Researcher: The target is a bacterial YCII-related domain-containing protein, possibly just one domain of it: MARAQLLQFIYTLEPVRPEVVTDPNVWTEKDEQTFQRHWAYLSKATEEGIVILAGRAQDGQGPAICVFEAKSEAEARTFMESDPFVAEGFARARLHPFRVALQRKQKI

The starting antibody Fv, numbered sequentially along each chain, is: VH: QVQLVESGGGLVKPGGSLRLSCAASGFKLEVFGVSWVRQAPGKGLEWVGRIRNWWVDGTTDYAAPVKGRFTFSRDDSKNTLYLQMSSLKTEDTALYYCTTKKVDEDDDDKVFEYWGQGTLVTVSS VL: DIQMTQSPSSLSASVGDRVTITCRASQSIKNFLNWYQQKPGKAPKFLIYAASKLGGGVPSRFRGSGSGTDFTLTISSLQPEDFATYYCQQKSGLTSTFGQGTKVEIK

The predicted pose of the binder on its target:
Amino acid sequence: MARAQLLQFIYTLEPVRPEVVTDPNVWTEKDEQTFQRHWAYLSKATEEGIVILAGRAQDGQGPAICVFEAKSEAEARTFMESDPFVAEGFARARLHPFRVALQRKQKI
Amino acid sequence: QVQLVESGGGLVKPGGSLRLSCAASGFKLEVFGVSWVRQAPGKGLEWVGRIRNWWVDGTTDYAAPVKGRFTFSRDDSKNTLYLQMSSLKTEDTALYYCTTKKVDEDDDDKVFEYWGQGTLVTVSS
Amino acid sequence: DIQMTQSPSSLSASVGDRVTITCRASQSIKNFLNWYQQKPGKAPKFLIYAASKLGGGVPSRFRGSGSGTDFTLTISSLQPEDFATYYCQQKSGLTSTFGQGTKVEIK
């Protein structure tokens, strides 16, 4: 049985306190715990095939992003809002419909 | 299962150099913070330094006695952190541990800290 | 650097005793304090973080308290496996320091 076609989305993450990117001294133990929950959330979703790609710009200026699949915008928004970075108030998120235009082949 | 294994310890003369390794399994070392702690024979614990998590770009901090002489580096393909030690002194003689702290994936109210077995560095004439 | 001073340096206690170890910081470290247990020939074992929060898998007979400069580790009923050396560690800034340790001996 073919699965229902999934839609693709991207969300961006911007820290509520931008200094956490540029000044490591402001990073708290609570921030560390939120990061570890965020990592677990996206790692599990990647293993399950929900997340296509997640990453962060390395220049302190560009975005952190998550590209993923969902059945609807409502489900996509729930997925984004359930990310511990969003749910725990570490980062603001913006959701957009998306289309993966090109992707390199994965190794077997 | 998270594991850390230190290696590279040995006997070295004062002024010499040595590189320790901390090999990680069960987590991505480039993502999570790691600390080094040493213990001289029969003495207490001494914090050496740390490399922070991925979100703060793996910034490093060192204890005053080692600052300028010890440097961290990573090989992400081997999931391994290196501690490069130079200008070694007899007071650097110790068992060197690497350690990481992780929130439990199944119960996010629980925090575990994982330690390796240590690798012995002896600085002696 | 922030100095951490533990008291006592050693103590003797019997199984079932209540044991109290103190740790004093040279300046305020808020609640950024950990406690560790170490047995001879073994790596340290993480007990307490954030002054009072139990690490995963740590028995409830261990309790941490305090804030600012004065901290306490209490073992409510000492067990044979609890004789060890205990260390506090502050993590309030860029660097970290351990206390000198407290050896708990059974007697």
């Amino acid at each position: 049985m073919a699965r229902a076609q999934l839609l693709q989305f991207i969300y961006t993450l911007e820290p509520v306190r931008p200094e956490v990117v540029t000044d490591p001294n402001v990073w708290t133990e609570k921030d560390e715990q939120t990061f570890q929950r965020h990592w677990a959330y996206l790692s599990k979703a990647t293993e399950e095939g929900i997340v296509i790609l997640a990453g962060r710009a390395q220049d302190g200026q560009g975005p952190a992003i998550c590209v993923f699949e969902a059945k609807s915008e409502a489900e996509a928004r729930t997925f984004m809002e359930s990310d511990p970075f969003v749910a725990e108030g570490f980062a603001r998120a913006r959701l957009h419909p998306f289309r993966v235009a090109l992707q390199r082949k994965q190794k077997i | 299962q998270v594991q850390l294994v230190e290696s590279g310890g040995g006997l070295v003369k004062p002024g010499g150099s040595l590189r320790l390794s901390c090999a990680a399994s069960g987590f991505k070392l480039e993502v999570f913070g790691v600390s080094w702690v040493r213990q001289a024979p029969g003495k207490g614990l001494e914090w050496v330094g740390r490399i922070r998590n991925w979100w703060v770009d793996g910034t490093t901090d060192y204890a005053a006695p080692v600052k300028g002489r010890f440097t961290f580096s990573r090989d992400d393909s081997k999931n391994t952190l290196y501690l490069q030690m130079s200008s070694l002194k007899t007071e650097d003689t110790a068992l060197y541990y690497c350690t990481t702290k992780k929130v439990d994936e199944d119960d996010d109210d629980k925090v575990f800290e994982y330690w390796g077995q240590g690798t012995l560095v002896t600085v002696s004439s | 650097d922030i100095q951490m001073t533990q008291s006592p340096s050693s103590l003797s206690a019997s199984v079932g005793d209540r044991v109290t170890i103190t740790c004093r910081a040279s300046q305020s470290i808020k609640n950024f304090l950990n406690w560790y247990q170490q047995k001879p020939g073994k790596a340290p074992k993480f007990l307490i973080y954030a002054a009072s929060k139990l690490g995963g898998g740590v028995p409830s007979r261990f309790r941490g308290s305090g804030s600012g400069t004065d901290f306490t580790l209490t073992i409510s009923s000492l067990q044979p496996e609890d004789f060890a050396t205990y260390y506090c560690q502050q993590k309030s800034g860029l660097t970290s320091t351990f206390g000198q340790g407290t050896k708990v001996e059974i007697k």

Modeller: All structures and outcomes here are computed rather than measured, with each effect coming from a comparison of predicted interfaces.

Researcher: What does the first trial, heavy-chain Lys101Leu in CDR-H3, do?

Modeller: It is predicted to bind more tightly and becomes the best design so far. Leucine gives up lysine's salt bridge to target Glu29 but keeps the backbone hydrogen bond to target Gln36, while light-chain Phe32 gains contact with target Thr28. The salt bridge may have been worth little, since pairing charges costs them some of their surrounding water.

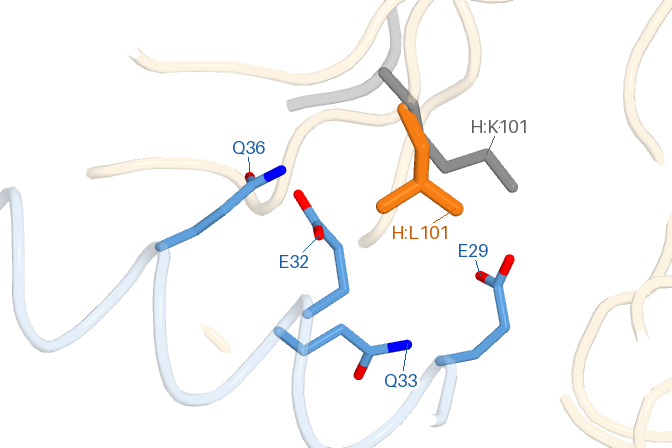
Heavy-chain Lys101Leu near target Glu29, Glu32, Gln33 and Gln36, with the old side chain gray, the new one orange and target residues blue. These views use one predicted model apiece and draw its polar contacts as dashes; some don't hold up in repeat predictions, and the text doesn't count them.

Researcher: And heavy-chain Asp109Asn, in the same loop?

Modeller: It ranks about the same and is not kept. Neither side chain makes lasting contact with the target, which may be why removing the charge matters little. A new hydrogen bond from heavy-chain Arg52 to the backbone of target Trp27 brings no clear benefit.

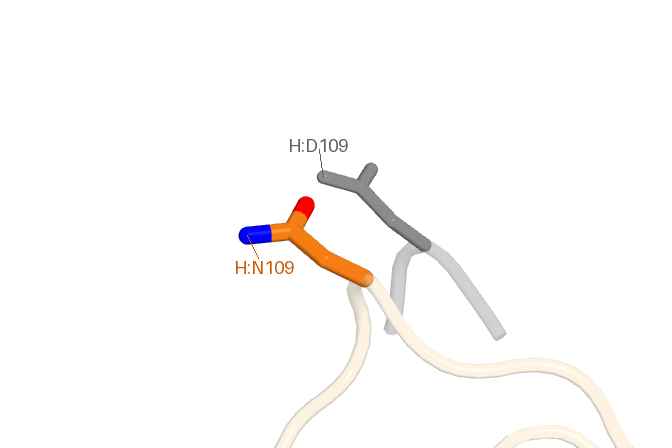
Heavy-chain Asp109Asn, with no target residue close enough to draw.

Researcher: What about heavy-chain Arg52Tyr in CDR-H2?

Modeller: The calculation disfavors it, so arginine stays. Arg52 lies against target Pro24 and hydrogen-bonds to its backbone. Tyrosine cannot be placed reliably, leaving its contacts uncertain. A rigid ring may be a poor substitute for a long, flexible hydrogen-bond donor.

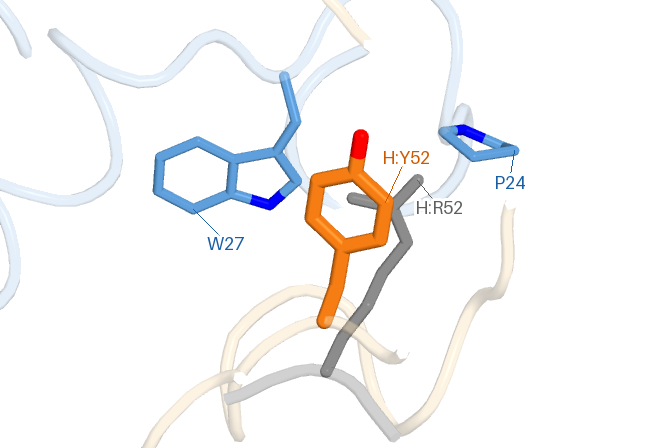
Heavy-chain Arg52Tyr with target Pro24 and Trp27.

Researcher: How does heavy-chain Trp55Tyr/light-chain Phe32Glu, in CDR-H2 and CDR-L1, fare?

Modeller: The pair ranks better, and both edits carry forward. Tyrosine loses tryptophan's contact with target Pro15 but still nestles among target Val21, Trp27, Phe35, Arg56, Phe85 and Phe90, a largely aromatic patch suited to a ring. The backbone hydrogen bond to target Arg56 survives. Light-chain Glu32 only grazes target Thr28, where phenylalanine rested. These contacts don't explain the gain, and neither edit can be credited alone.

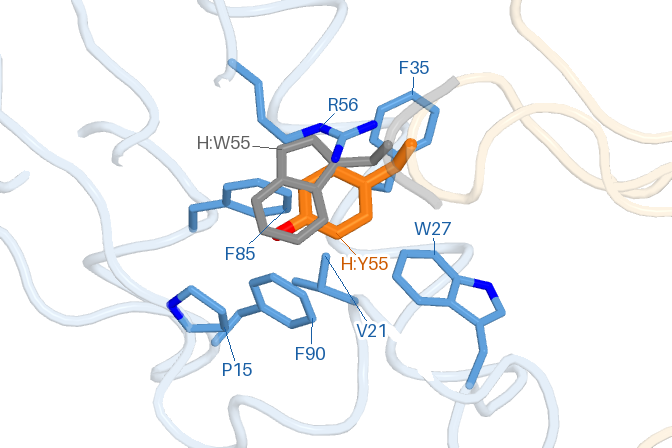
Heavy-chain Trp55Tyr with target Pro15, Val21, Trp27, Phe35, Arg56, Phe85 and Phe90.

Researcher: Next is heavy-chain Tyr55Val/Thr59Glu/Val103Ile/Asp108Gln, spanning CDR-H2 and CDR-H3.

Modeller: That is predicted to bind far more weakly and is dropped. Val55 still meets target Trp27 and Phe35 but no longer Val21, Phe85 or Phe90. Nearby, heavy-chain Asn53 loses its hydrogen bond to target Glu32, and heavy-chain Trp54 leaves target Phe35. Glu59 moves closer to target Pro24, Ile103 adds target Arg37, and Gln108 stays against that arginine. Loosening around the aromatic patch may contribute, but no edit is isolated.

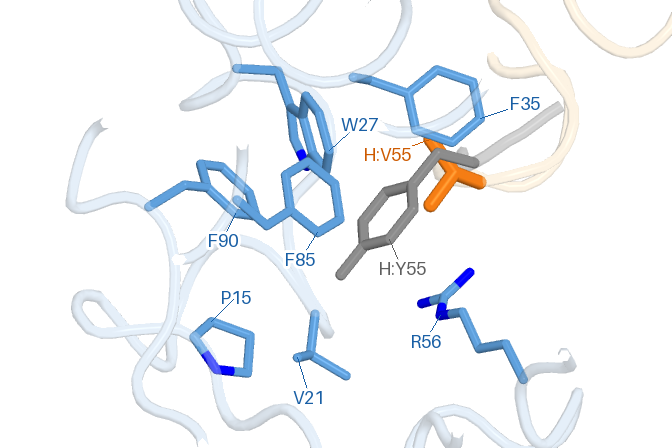
Heavy-chain Tyr55Val with target Pro15, Val21, Trp27, Phe35, Arg56, Phe85 and Phe90.

Researcher: What of heavy-chain Tyr55Pro/Lys102Ile/Asp108Ser with Tyr49Asn in the light-chain framework?

Modeller: The ranking is essentially unchanged, and none is kept. The antibody shifts on the target. Pro55 retains only target Val21 and the backbone hydrogen bond to target Arg56, while Ile102, like lysine, merely brushes target Gln36. New hydrogen bonds link the Ser108 backbone to target Arg37, light-chain Asn49 to target Gln33, and heavy-chain Arg50 to the backbone of target Trp27. These may offset the lost packing, so a ring at heavy-chain 55 seems dispensable in some arrangements.

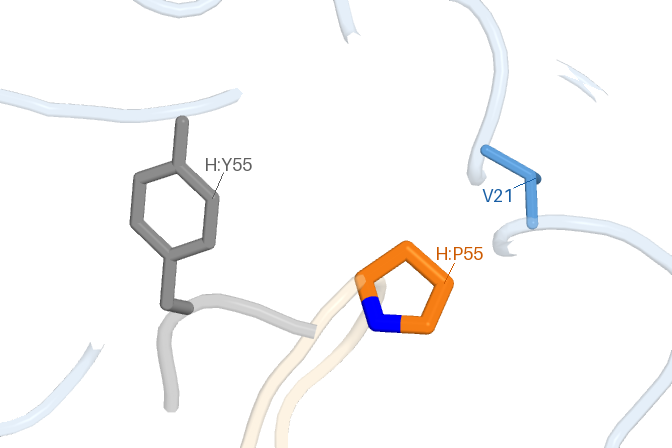
Heavy-chain Tyr55Pro with target Val21, the old binder laid onto the new pose.

Researcher: What happens with heavy-chain Phe32Gly in CDR-H1?

Modeller: The calculation is indifferent, so phenylalanine remains. Its ring rests on target Gln36 and Trp39, whereas glycine only skims target Glu32 and Gln36. Heavy-chain Val31 also loses target Phe35. Apparently this packing contributes little.

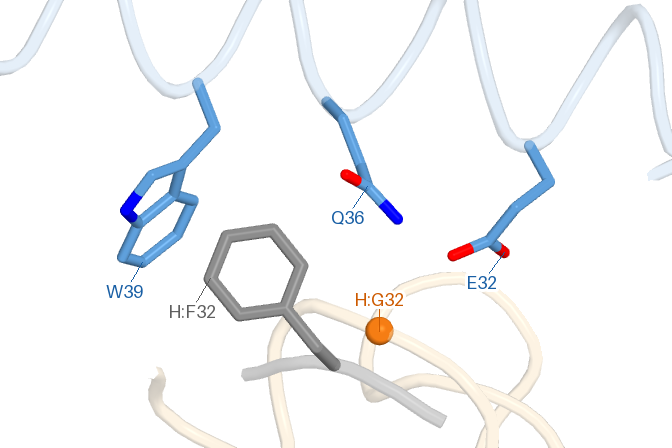
Heavy-chain Phe32Gly with target Glu32, Gln36 and Trp39.

Researcher: And light-chain Gly93Thr in CDR-L3?

Modeller: It ranks level with the best design so far and is set aside. Glycine has marginal contact with target Asn25 and threonine has no persistent contact, suggesting a position too peripheral to matter much.

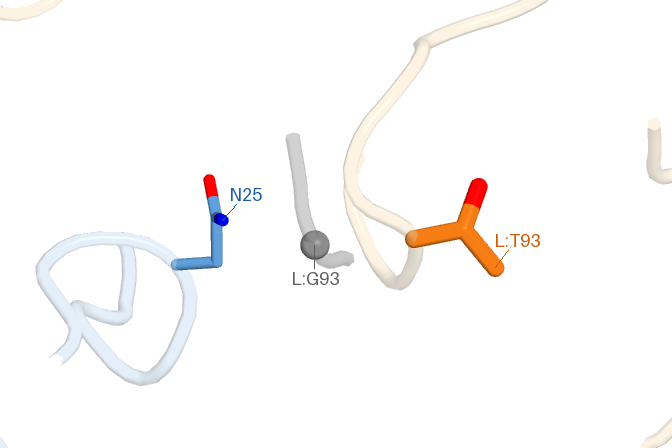
Light-chain Gly93Thr with target Asn25.

Researcher: Back in CDR-H1, how does heavy-chain Phe32Thr do?

Modeller: Predicted binding hardly changes, and the edit is left out. Threonine keeps target Gln36 but loses Trp39. Together with the glycine result, this suggests the position does not need a large aromatic side chain.

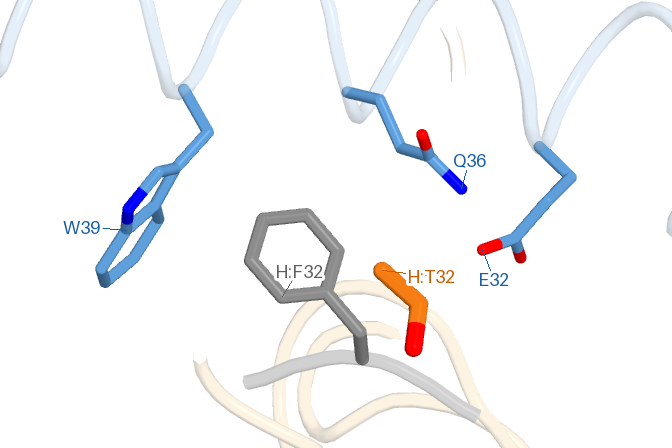
Heavy-chain Phe32Thr with target Glu32, Gln36 and Trp39.

Researcher: What about its neighbor, heavy-chain Val31Ser?

Modeller: Neither favored nor disfavored, so valine stays. The smaller, polar serine still meets target Trp39 but lets go of Phe35. Heavy-chain Gly33 gains a backbone hydrogen bond to target Glu32, and heavy-chain Leu101 reaches target Glu29, perhaps compensating.

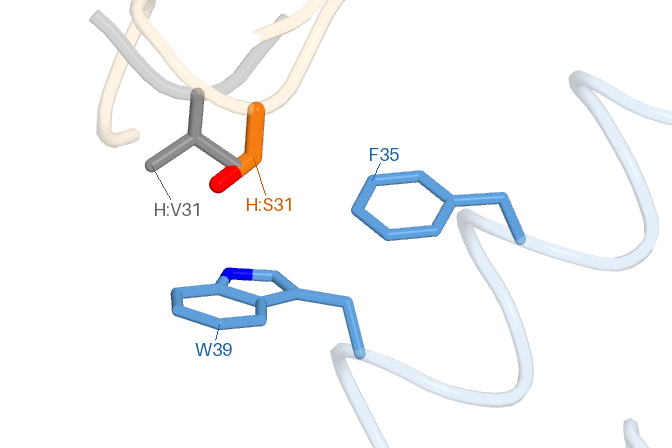
Heavy-chain Val31Ser with target Phe35 and Trp39.

Researcher: How does heavy-chain Val56Leu in CDR-H2 compare?

Modeller: It is favored by the calculation and becomes the best design so far. Valine contacts target Trp27, while the longer leucine spans both Trp27 and Pro24. Heavy-chain Tyr55 also picks up target Val20. The extra nonpolar reach probably covers these hydrophobic rings more fully.

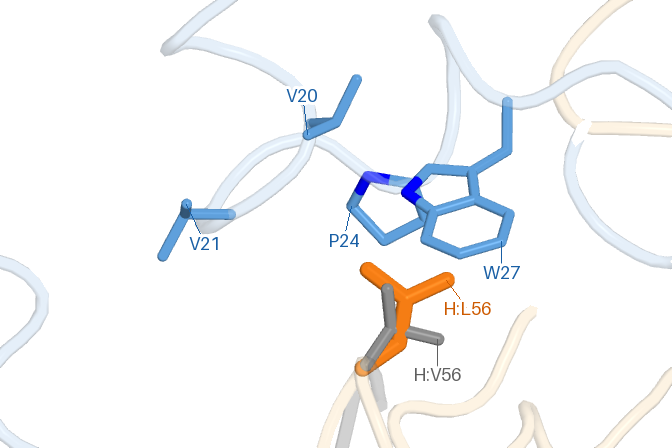
Heavy-chain Val56Leu with target Val20, Val21, Pro24 and Trp27.

Researcher: And heavy-chain Gly33Pro in CDR-H1?

Modeller: Tighter binding is predicted, so proline is carried forward. Glycine scarcely reaches target Glu32, but the proline ring sits against it. Heavy-chain Asp108 gains a backbone hydrogen bond to target Arg37, although heavy-chain Tyr55 loses target Val20 and Val21. Proline may help by filling a small gap and stiffening the loop.

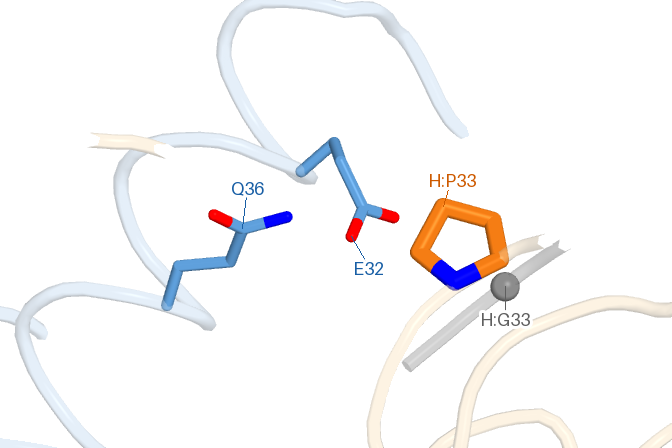
Heavy-chain Gly33Pro with target Glu32 and Gln36.

Researcher: What does heavy-chain Val111Asp in CDR-H3 do?

Modeller: It ranks far worse and is discarded. Aspartate forms a hydrogen bond to target Gln33, which valine only grazes. However, heavy-chain Val31 loses target Phe35, heavy-chain Tyr55 loses target Phe90, and the new heavy-chain Asp108 hydrogen bond disappears. Another negative charge in this acidic loop may disturb its shape, outweighing the added bond.

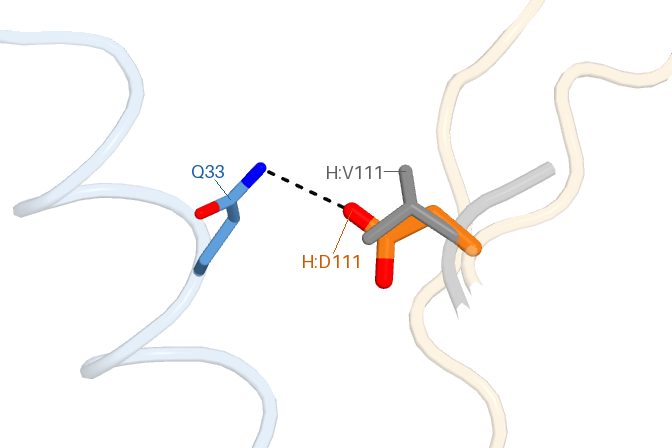
Heavy-chain Val111Asp with target Gln33.

Researcher: How about heavy-chain Lys102Ile/Glu105Val in CDR-H3 with light-chain Ile29Val/Leu94Gly in CDR-L1 and CDR-L3?

Modeller: This set is predicted to bind more tightly, and all of it is kept. Heavy-chain Glu105 has no stable contact, whereas valine settles against target Arg37 and Ala40, plausibly suiting the arginine's hydrocarbon stem and the alanine's methyl group. Heavy-chain Ile102 remains marginal to target Gln36, light-chain 29 stays off the target, and light-chain Gly94 largely gives up target Asn25. Heavy-chain Asp109 replaces Asp108 against target Arg37, and light-chain Glu32 gains target Thr28 and a hydrogen bond to the backbone of target Glu29. The credit belongs to the combination.

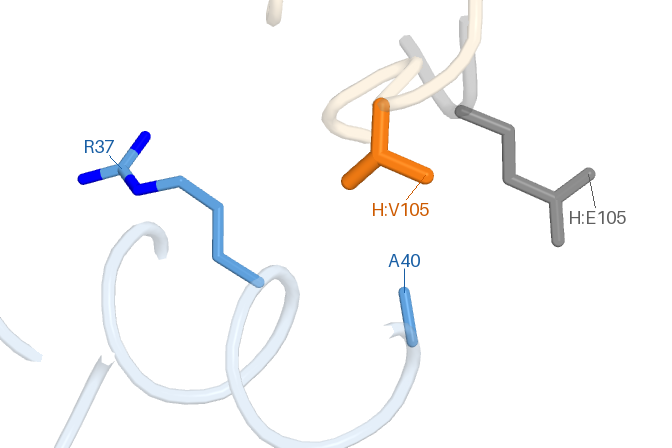
Heavy-chain Glu105Val with target Arg37 and Ala40.

Researcher: What if heavy-chain Tyr55Trp restores the original residue?

Modeller: It ranks about the same, so tyrosine stays. The larger ring adds target Pro15, Val20 and Val21, but heavy-chain Trp54 loses target Phe35 and heavy-chain Asp57 loses its salt bridge to target Arg56. The gains and losses may cancel, which also cautions against crediting tyrosine for the earlier paired improvement.

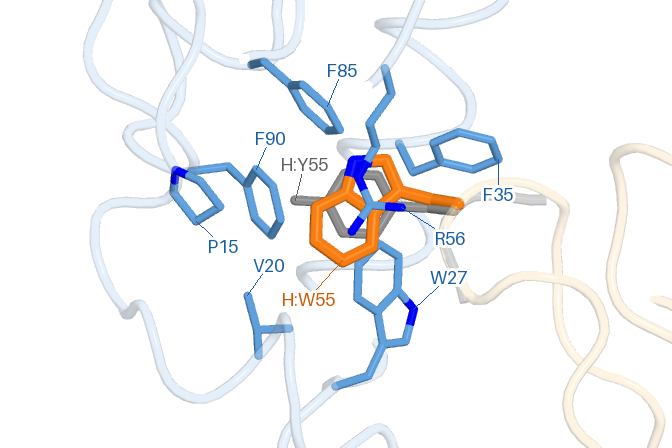
Heavy-chain Tyr55Trp with target Pro15, Val20, Trp27, Phe35, Arg56, Phe85 and Phe90.

Researcher: Which design is best overall?

Modeller: The one with heavy-chain Gly33Pro/Trp55Tyr/Val56Leu/Lys101Leu/Lys102Ile/Glu105Val and light-chain Ile29Val/Phe32Glu/Leu94Gly. It ranks far better than the start, with a confidently predicted interface: VH: QVQLVESGGGLVKPGGSLRLSCAASGFKLEVFPVSWVRQAPGKGLEWVGRIRNWYLDGTTDYAAPVKGRFTFSRDDSKNTLYLQMSSLKTEDTALYYCTTLIVDVDDDDKVFEYWGQGTLVTVSS VL: DIQMTQSPSSLSASVGDRVTITCRASQSVKNELNWYQQKPGKAPKFLIYAASKLGGGVPSRFRGSGSGTDFTLTISSLQPEDFATYYCQQKSGGTSTFGQGTKVEIK

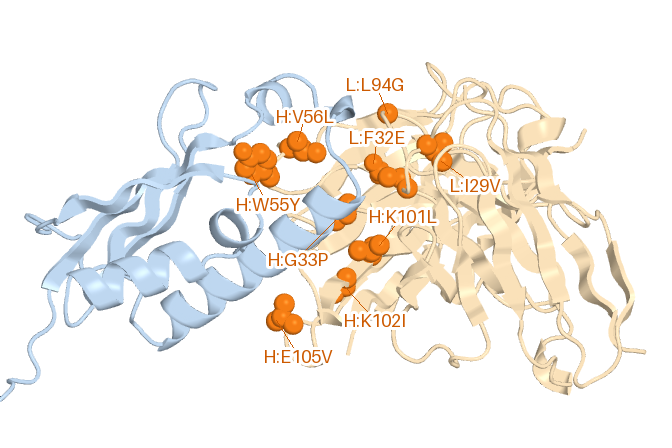
The whole final complex, target pale blue and binder pale orange, with side chains that differ from the start as orange spheres.

Researcher: So what does this target want from a binder?

Modeller: The predictions favor an interface centered on CDR-H2. Heavy-chain 55 holds tyrosine or tryptophan against target Trp27, Phe35, Phe85 and Phe90, and heavy-chain Leu56 covers target Pro24 and Trp27. Around them, heavy-chain Arg52 hydrogen-bonds to the target Pro24 backbone, heavy-chain Asn53 to target Glu32, and heavy-chain Asp57 pairs with target Arg56.

Along the target helix, they favor compact nonpolar residues: heavy-chain Pro33 beside target Glu32, heavy-chain Leu101 and Val103 with backbone hydrogen bonds to target Gln36, and, as part of a combination, heavy-chain Val105 on target Arg37 and Ala40. Light-chain Glu32 and Lys91 meet target Glu29, though the glutamate brings like charges together. Heavy-chain 31 and 32 and light-chain 93 tolerate the substitutions tried.

The predictions argue against tyrosine at heavy-chain 52, aspartate at heavy-chain 111 and the combination containing heavy-chain Val55. Here, a closer nonpolar fit tends to be favored, while an extra hydrogen bond or salt bridge is no guarantee of a better ranking.